Recognition of a ferritin-like diiron protein by a helical minibinder

A tyrosine, combining a broad aromatic face with a polar tip, lay amid the helical site examined here. It belonged to a ferritin-like diiron domain-containing protein from Candidatus Manganitrophaceae, and the target sequence may represent just one domain of that protein. The binder was a helical chain of 77 residues.

Target: MRISNKMEKATMEAHIMDTKQVLQILNQALQIEYAAGIQYLQHSFLVQGIDRRVFADYFRSQSESSFNQAKQIGDHIVNLGGLPTVEPYAIKQSTDLKEMLQLNLELERTGLKVYQEGIKAAAEDTPLKFFFEDQAYHEYQDVNELEKLLDQKKVSVTEKEVQLKKVKSA

Starting binder: MSRRERDRREILRFAALALLVLRDLVEEIGDEEEIFEAFIDEFADYIADHPELKKEMIRILREIFRDVMEEYRRRRS

Predicted starting complex, target first:
Amino acid sequence: MRISNKMEKATMEAHIMDTKQVLQILNQALQIEYAAGIQYLQHSFLVQGIDRRVFADYFRSQSESSFNQAKQIGDHIVNLGGLPTVEPYAIKQSTDLKEMLQLNLELERTGLKVYQEGIKAAAEDTPLKFFFEDQAYHEYQDVNELEKLLDQKKVSVTEKEVQLKKVKSA
Amino acid sequence: MSRRERDRREILRFAALALLVLRDLVEEIGDEEEIFEAFIDEFADYIADHPELKKEMIRILREIFRDVMEEYRRRRS
């Protein structure tokens, strides 16, 4: 009886510590999604010229997506008995489109790592684990998209420059 | 996510990529006809992979090309 109760208490304390870890991870994710929502929205205001014709809507769409993720995270925090944070992660901005994309890529990568930590921490809670996996996949897609925008520009310039110099010389 | 939302996101992604590619081409190529050919060639496979969006994607390429080249001519005048 006494030994069994001690083992049950230790198991419950480990479960409580796992719940605290999950709540910490959820609040980190919430901070990141708040920051991403604001940072994308801010970049939609700052982008100028021809870039604005395309990237204002692109950035606003990404801002909406981040705030939608924030809403889902906040609901999970409350359901687990936590208090959703009001403090965003560090928000960065630029007036240069390439730097804007790089800054948002950095934030998306940070978010992916946090959601991956959540998958591990939620291992026994199937619905919560599924939530973290779904969010991780969403961040993975955003990372790939930003990498393509940044990498395709770099690769395309190098490849076209070499090809076009041959054509112009001929 | 609904089909409308997926299509909207695809269009925004396409437009973002198209703009960046064209800006690079304009900076590296001096001849407008060569820029146009390179631009169209760059996106032929992309558009073929999205047949239900083809008309809208072609319209977007034309609009982006027009706008970028107008800006480019203004800077060179």

The tyrosine, Y58, shared a nonpolar surface with the target's I50, V54, F55 and L149, bordered by charged residues such as D51, R53 and E145. The binder laid L12, A16, L17, L19 and L20 of its first helix along this surface, while its third helix reached I50 and R53. All structures and effects on binding were computed with a model, and none was measured. Each mutant was made from, and compared with, the reference, meaning the best design up to that point.

The first replacement, L20E, changed a binder leucine that rested against the target's F55 and L149. Predicted affinity decreased sharply, and the mutant could not be placed reliably on the target. Glutamate probably fitted poorly because its carboxylate would have to shed water to lie among nonpolar side chains.

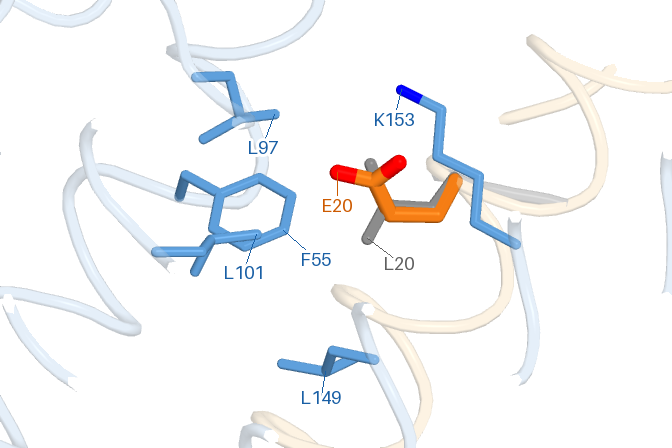
L20E laid onto the earlier pose near F55, L97, L101, L149 and K153, with the old side chain gray, the new one orange and target residues blue. Dashes in these pictures mark polar contacts in a single prediction; the text follows the consensus of the predictions, so the two can differ.

In the binder's second helix, E34T replaced a glutamate with no persistent target contact. Predicted affinity was essentially unchanged. The threonine touched the target's L164, and the binder's D67 came against I50, but these additions apparently contributed little. The starting design remained the reference.

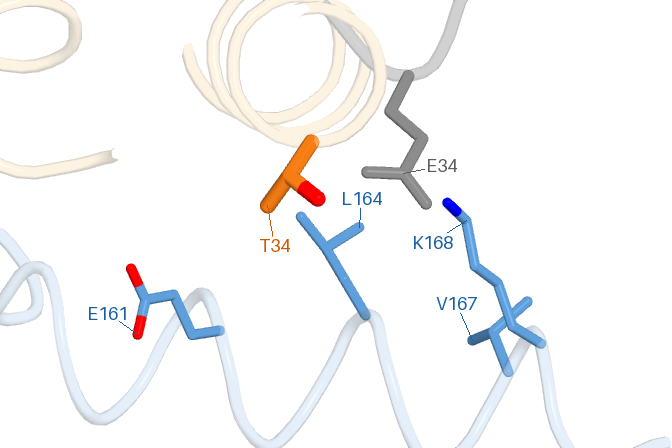
E34T with target residues E161, L164, V167 and K168.

R23K altered a first-helix arginine that formed a salt bridge with the target's D51. This replacement was expected to help, and the mutant became the reference. Lysine kept the same salt bridge, so the contacts did not explain the gain. Its compact charged tip may simply have fitted beside D51 more easily than arginine's broad guanidinium group.

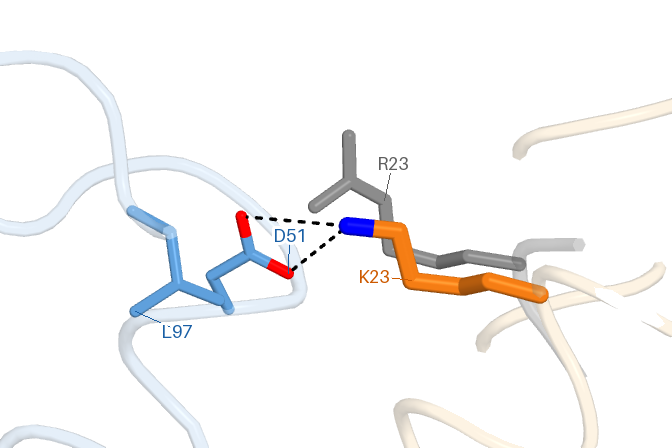
R23K with target residues D51 and L97.

L20D returned to the binder leucine lying on F55 and L149. It was expected to hurt severely, and no dependable binding pose emerged. As with glutamate, the likely cause was the loss of hydrophobic packing together with the cost of burying a charge. Changing the length of the acidic side chain offered no remedy.

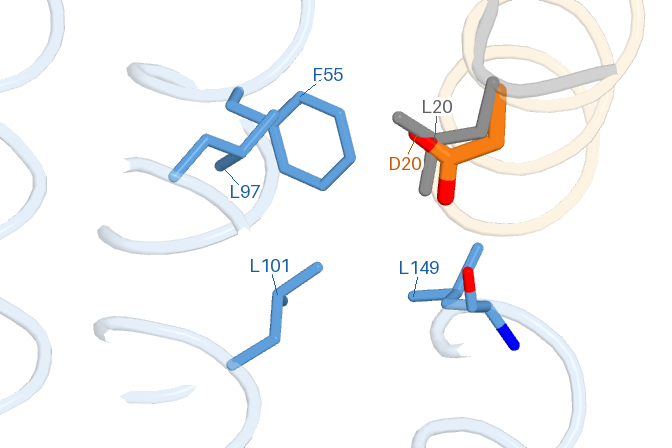
L20D laid onto the earlier pose, with target residues F55, L97, L101 and L149.

Near the beginning of the first helix, R8N removed an arginine paired with the target's E64. Predicted affinity held about level. Asparagine found no lasting partner, the pose shifted, and the binder's V21 picked up a contact with Q152. The lost salt bridge may have been worth little, as is common where water competes for both charges. The reference kept R8.

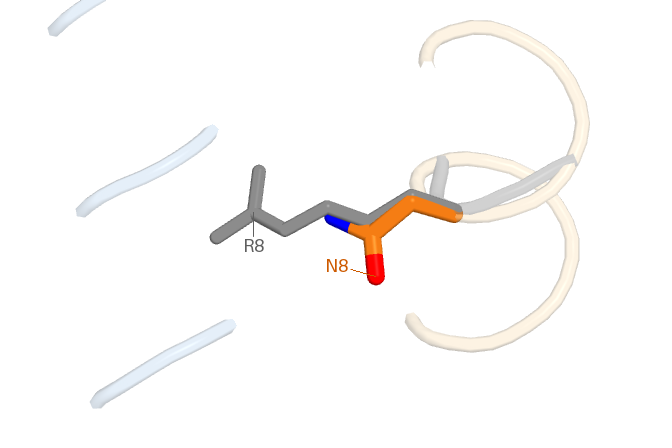
R8N, with the old binder laid onto the new pose and no target residue close enough to draw.

I58L exchanged a third-helix isoleucine, which did not engage the target, for its isomer. The replacement was expected neither to help nor to hurt, and it was not retained. Leucine also stayed clear of the target. Elsewhere, the binder's V21 met Q152 while R8 lost its salt bridge to E64, again suggesting that this ion pair was dispensable.

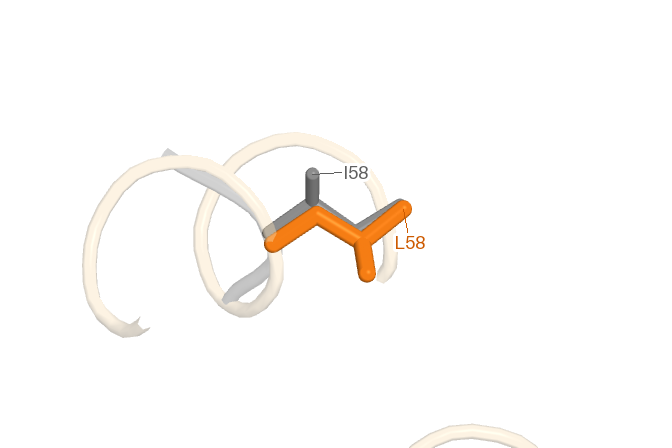
I58L, with the old binder laid onto the new pose and no target residue within drawing range.

R13F replaced a first-helix arginine that both lay against the target's E145 and formed a salt bridge with it. Predicted affinity increased, and this mutant, carrying K23 and F13, became the reference. The phenylalanine contacted Y58, E145, K148 and L149, while the binder's R9 gained a hydrogen bond to Q62. The ring probably extended the hydrophobic interface by covering Y58, L149 and the methylene groups of the two charged residues. Even a charged neighborhood can offer useful nonpolar surface along the stems of its side chains.

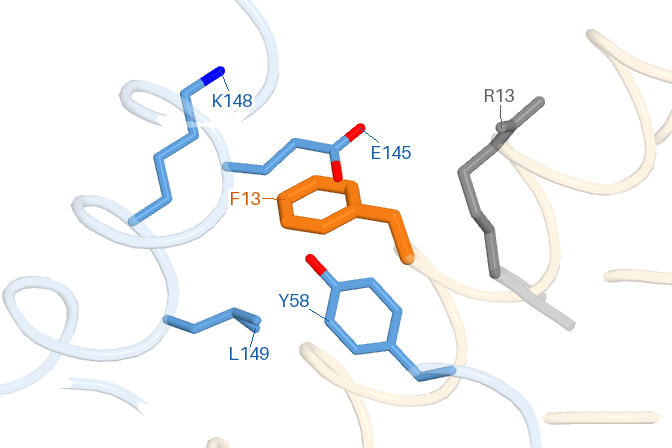
R13F with target residues Y58, E145, K148 and L149.

Farther along that helix, D24L changed an aspartate resting against the target's K153. The result was a large decrease in predicted affinity, with a pose too uncertain for new contacts to be assigned. Aspartate may have complemented the nearby positive charge in a way leucine could not, although no salt bridge had been identified there. The reference kept D24.

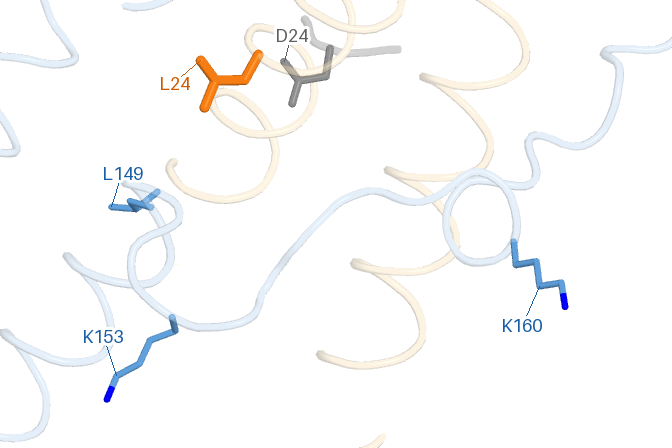
D24L with target residues L149, K153 and K160.

E56P put proline in place of a third-helix glutamate that had no regular target partner. There was no appreciable change in predicted affinity, and the mutant was set aside. Proline made no contact either, though the binder's L19 gained one with I50. Proline often disrupts helices, but this position may have been forgiving because it lay early in its helix.

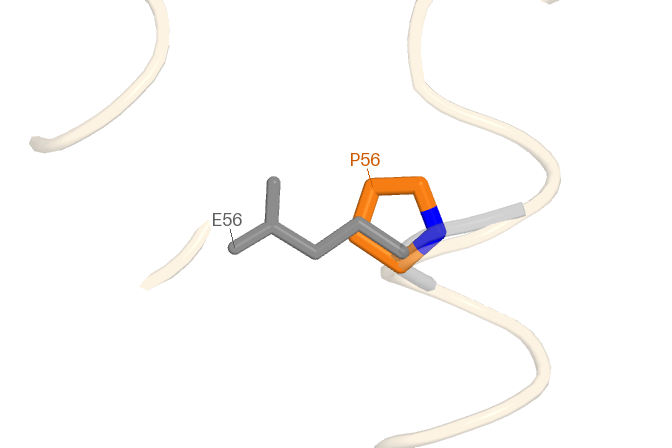
E56P, with no target residue near enough to draw.

I35V shortened a second-helix isoleucine that made no sustained contact with the target. Predicted affinity stayed much the same, and the reference stood. Valine likewise remained off the interface, where losing one carbon from a branched side chain presumably mattered little.

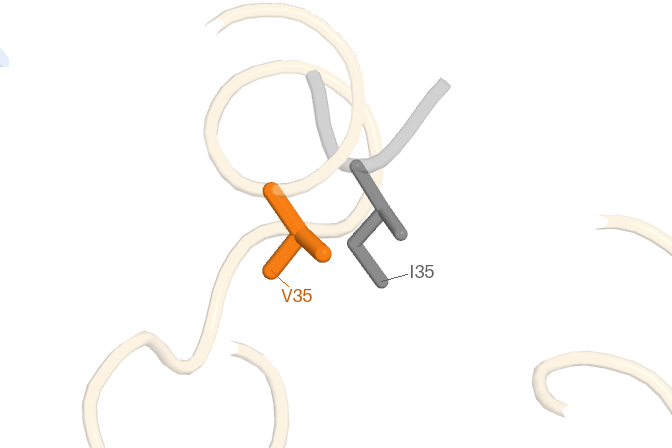
I35V, with no target residue in drawing range.

In the same helix, E42R reversed the charge of a glutamate lacking a stable target contact. The expected effect on binding was negligible, so E42 stayed. Arginine only grazed the target's V155 and formed no salt bridge, which probably left its charge with little to contribute.

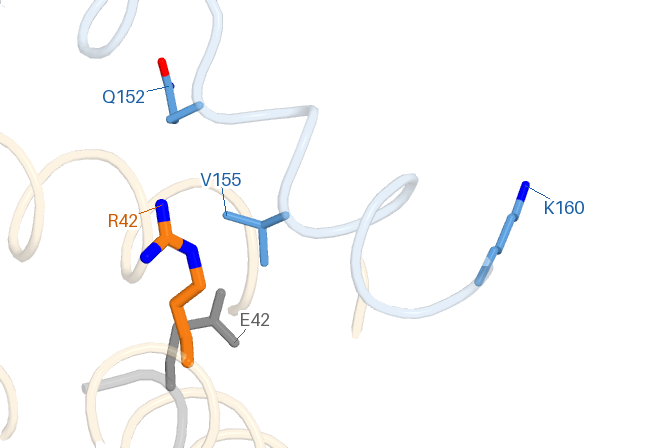
E42R with target residues Q152, V155 and K160.

E34V revisited the unengaged glutamate of the second helix. This mutant matched the reference in predicted affinity and did not displace it. Valine made no lasting target contact, the pose moved, and the binder's R9 lost its hydrogen bond to Q62. Neither that bond nor the charge at position 34 appeared essential.

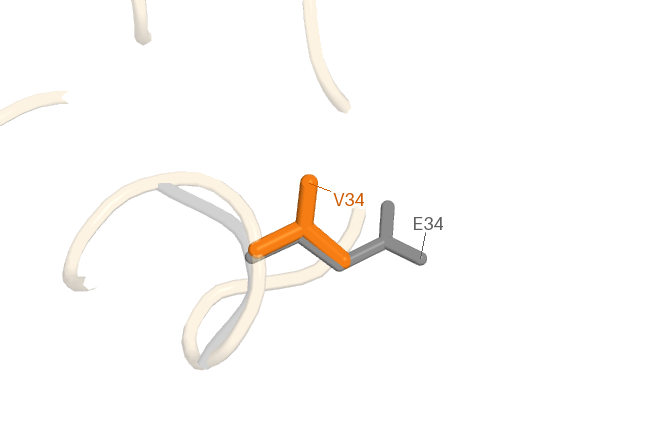
E34V, with the old binder laid onto the new pose and no target residue close enough to show.

R9S removed the first-helix arginine that hydrogen-bonded to the target's Q62 and formed a salt bridge with D142. Predicted affinity hardly moved. Serine maintained neither interaction, and the binder's L19 lost contact with D51. Like those of R8, the polar contacts of R9 seemed to add little net benefit, perhaps because water could substitute for them. The reference was unchanged.

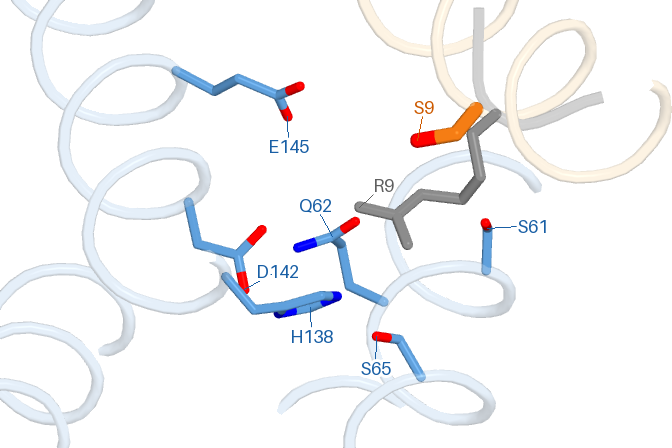
R9S with target residues S61, Q62, S65, H138, D142 and E145.

L25Y enlarged a first-helix leucine that had no consistent contact with the target. The replacement was predicted to be neutral and was not carried forward. Tyrosine merely brushed the target's K160, probably burying too little surface for its ring to matter.

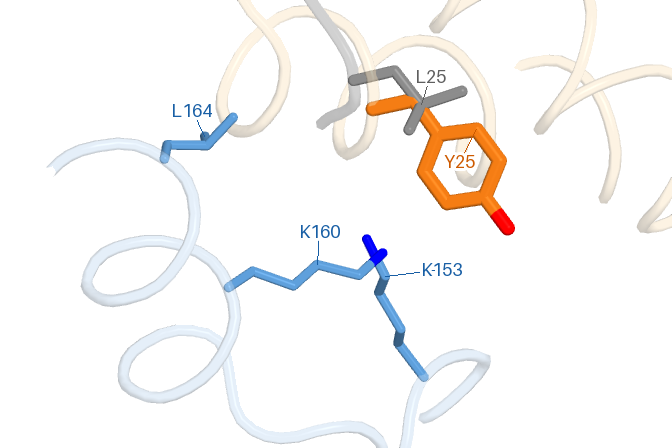
L25Y with target residues K153, K160 and L164.

E34D shortened the binder's free glutamate at position 34 while preserving its charge. Predicted affinity neither increased nor decreased noticeably, and E34 remained. Aspartate found no steady partner. The similar results for threonine, valine and aspartate suggested that this position played little part in recognition.

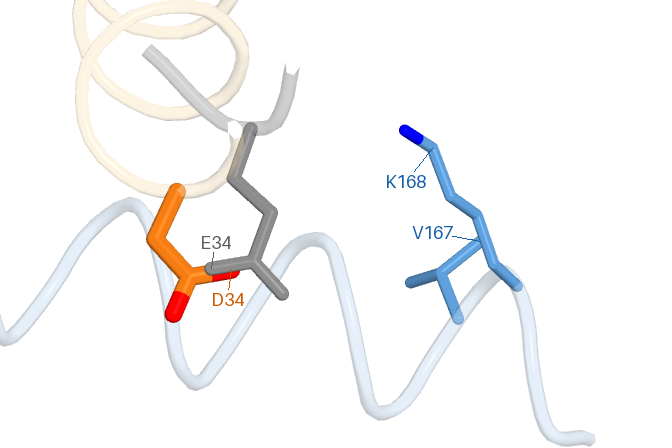
E34D with target residues V167 and K168.

A38W introduced tryptophan at a second-helix alanine that did not reach the target. The mutant was expected to bind about as well as the reference and was not adopted. Its indole lay against the target's K160 and L164, outside the main site. This stretch near the end of the target chain may have been too mobile or exposed to reward the extra packing.

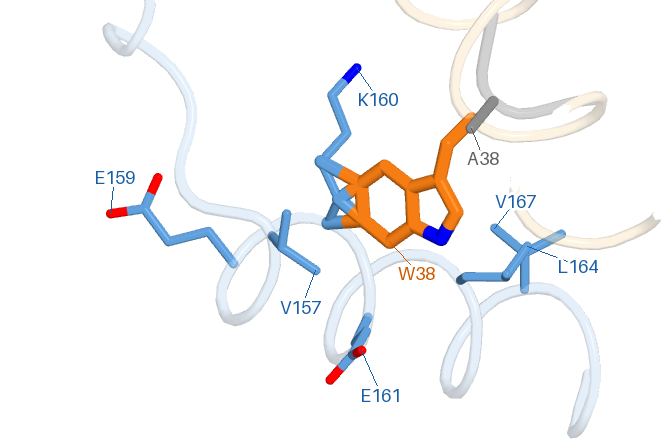
A38W with target residues V157, E159, K160, E161, L164 and V167.

A16V enlarged a first-helix alanine nestled against the target's F55, Y58 and L149. Predicted affinity remained about the same, and alanine was kept. Valine preserved those contacts and added V54, while the binder's A15 reached V54 and L19 reached I50. There was evidently room for it, but any packing gain may have been offset by valine's weaker preference for helices.

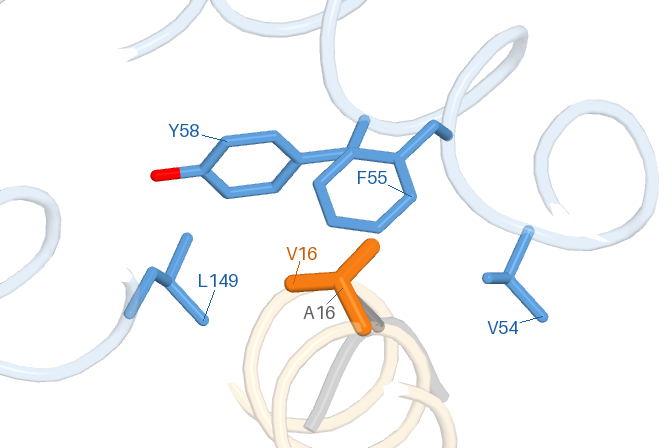
A16V with target residues V54, F55, Y58 and L149.

The best design overall thus carried R23K and R13F. Its predicted affinity was far higher than that of the starting binder, and its interface was modelled with confidence.

Final binder: MSRRERDRREILFFAALALLVLKDLVEEIGDEEEIFEAFIDEFADYIADHPELKKEMIRILREIFRDVMEEYRRRRS

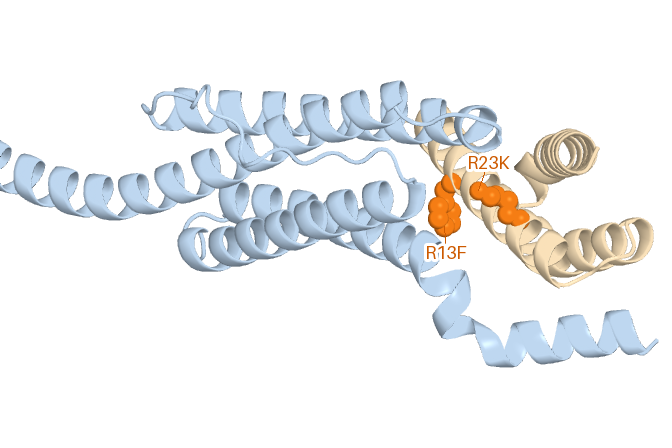
The final complex, with the target pale blue, the binder pale orange and the side chains that differ from the start shown as orange spheres.

The predictions favored a first helix that covered the target's V54, F55, Y58 and L149 with nonpolar side chains. The preferred arrangement had leucine at binder position 20 against F55 and L149, phenylalanine at 13 among Y58, E145, K148 and L149, and a small residue, alanine or valine, at 16. The binder's L12, L17, L19 and V21 extended this face, and in the third helix I64 and V68 covered V54 and I50 while D67 paired with R53, although none of these was varied.

At the edge of the site, the predictions favored lysine over arginine at binder position 23, opposite D51, and aspartate over leucine at 24, beside K153. The changes to avoid were an acidic residue at 20 and leucine at 24. The salt bridges from R8 and R9 appeared optional, and added contacts with the target's terminal stretch around K160 and L164 brought no predicted gain.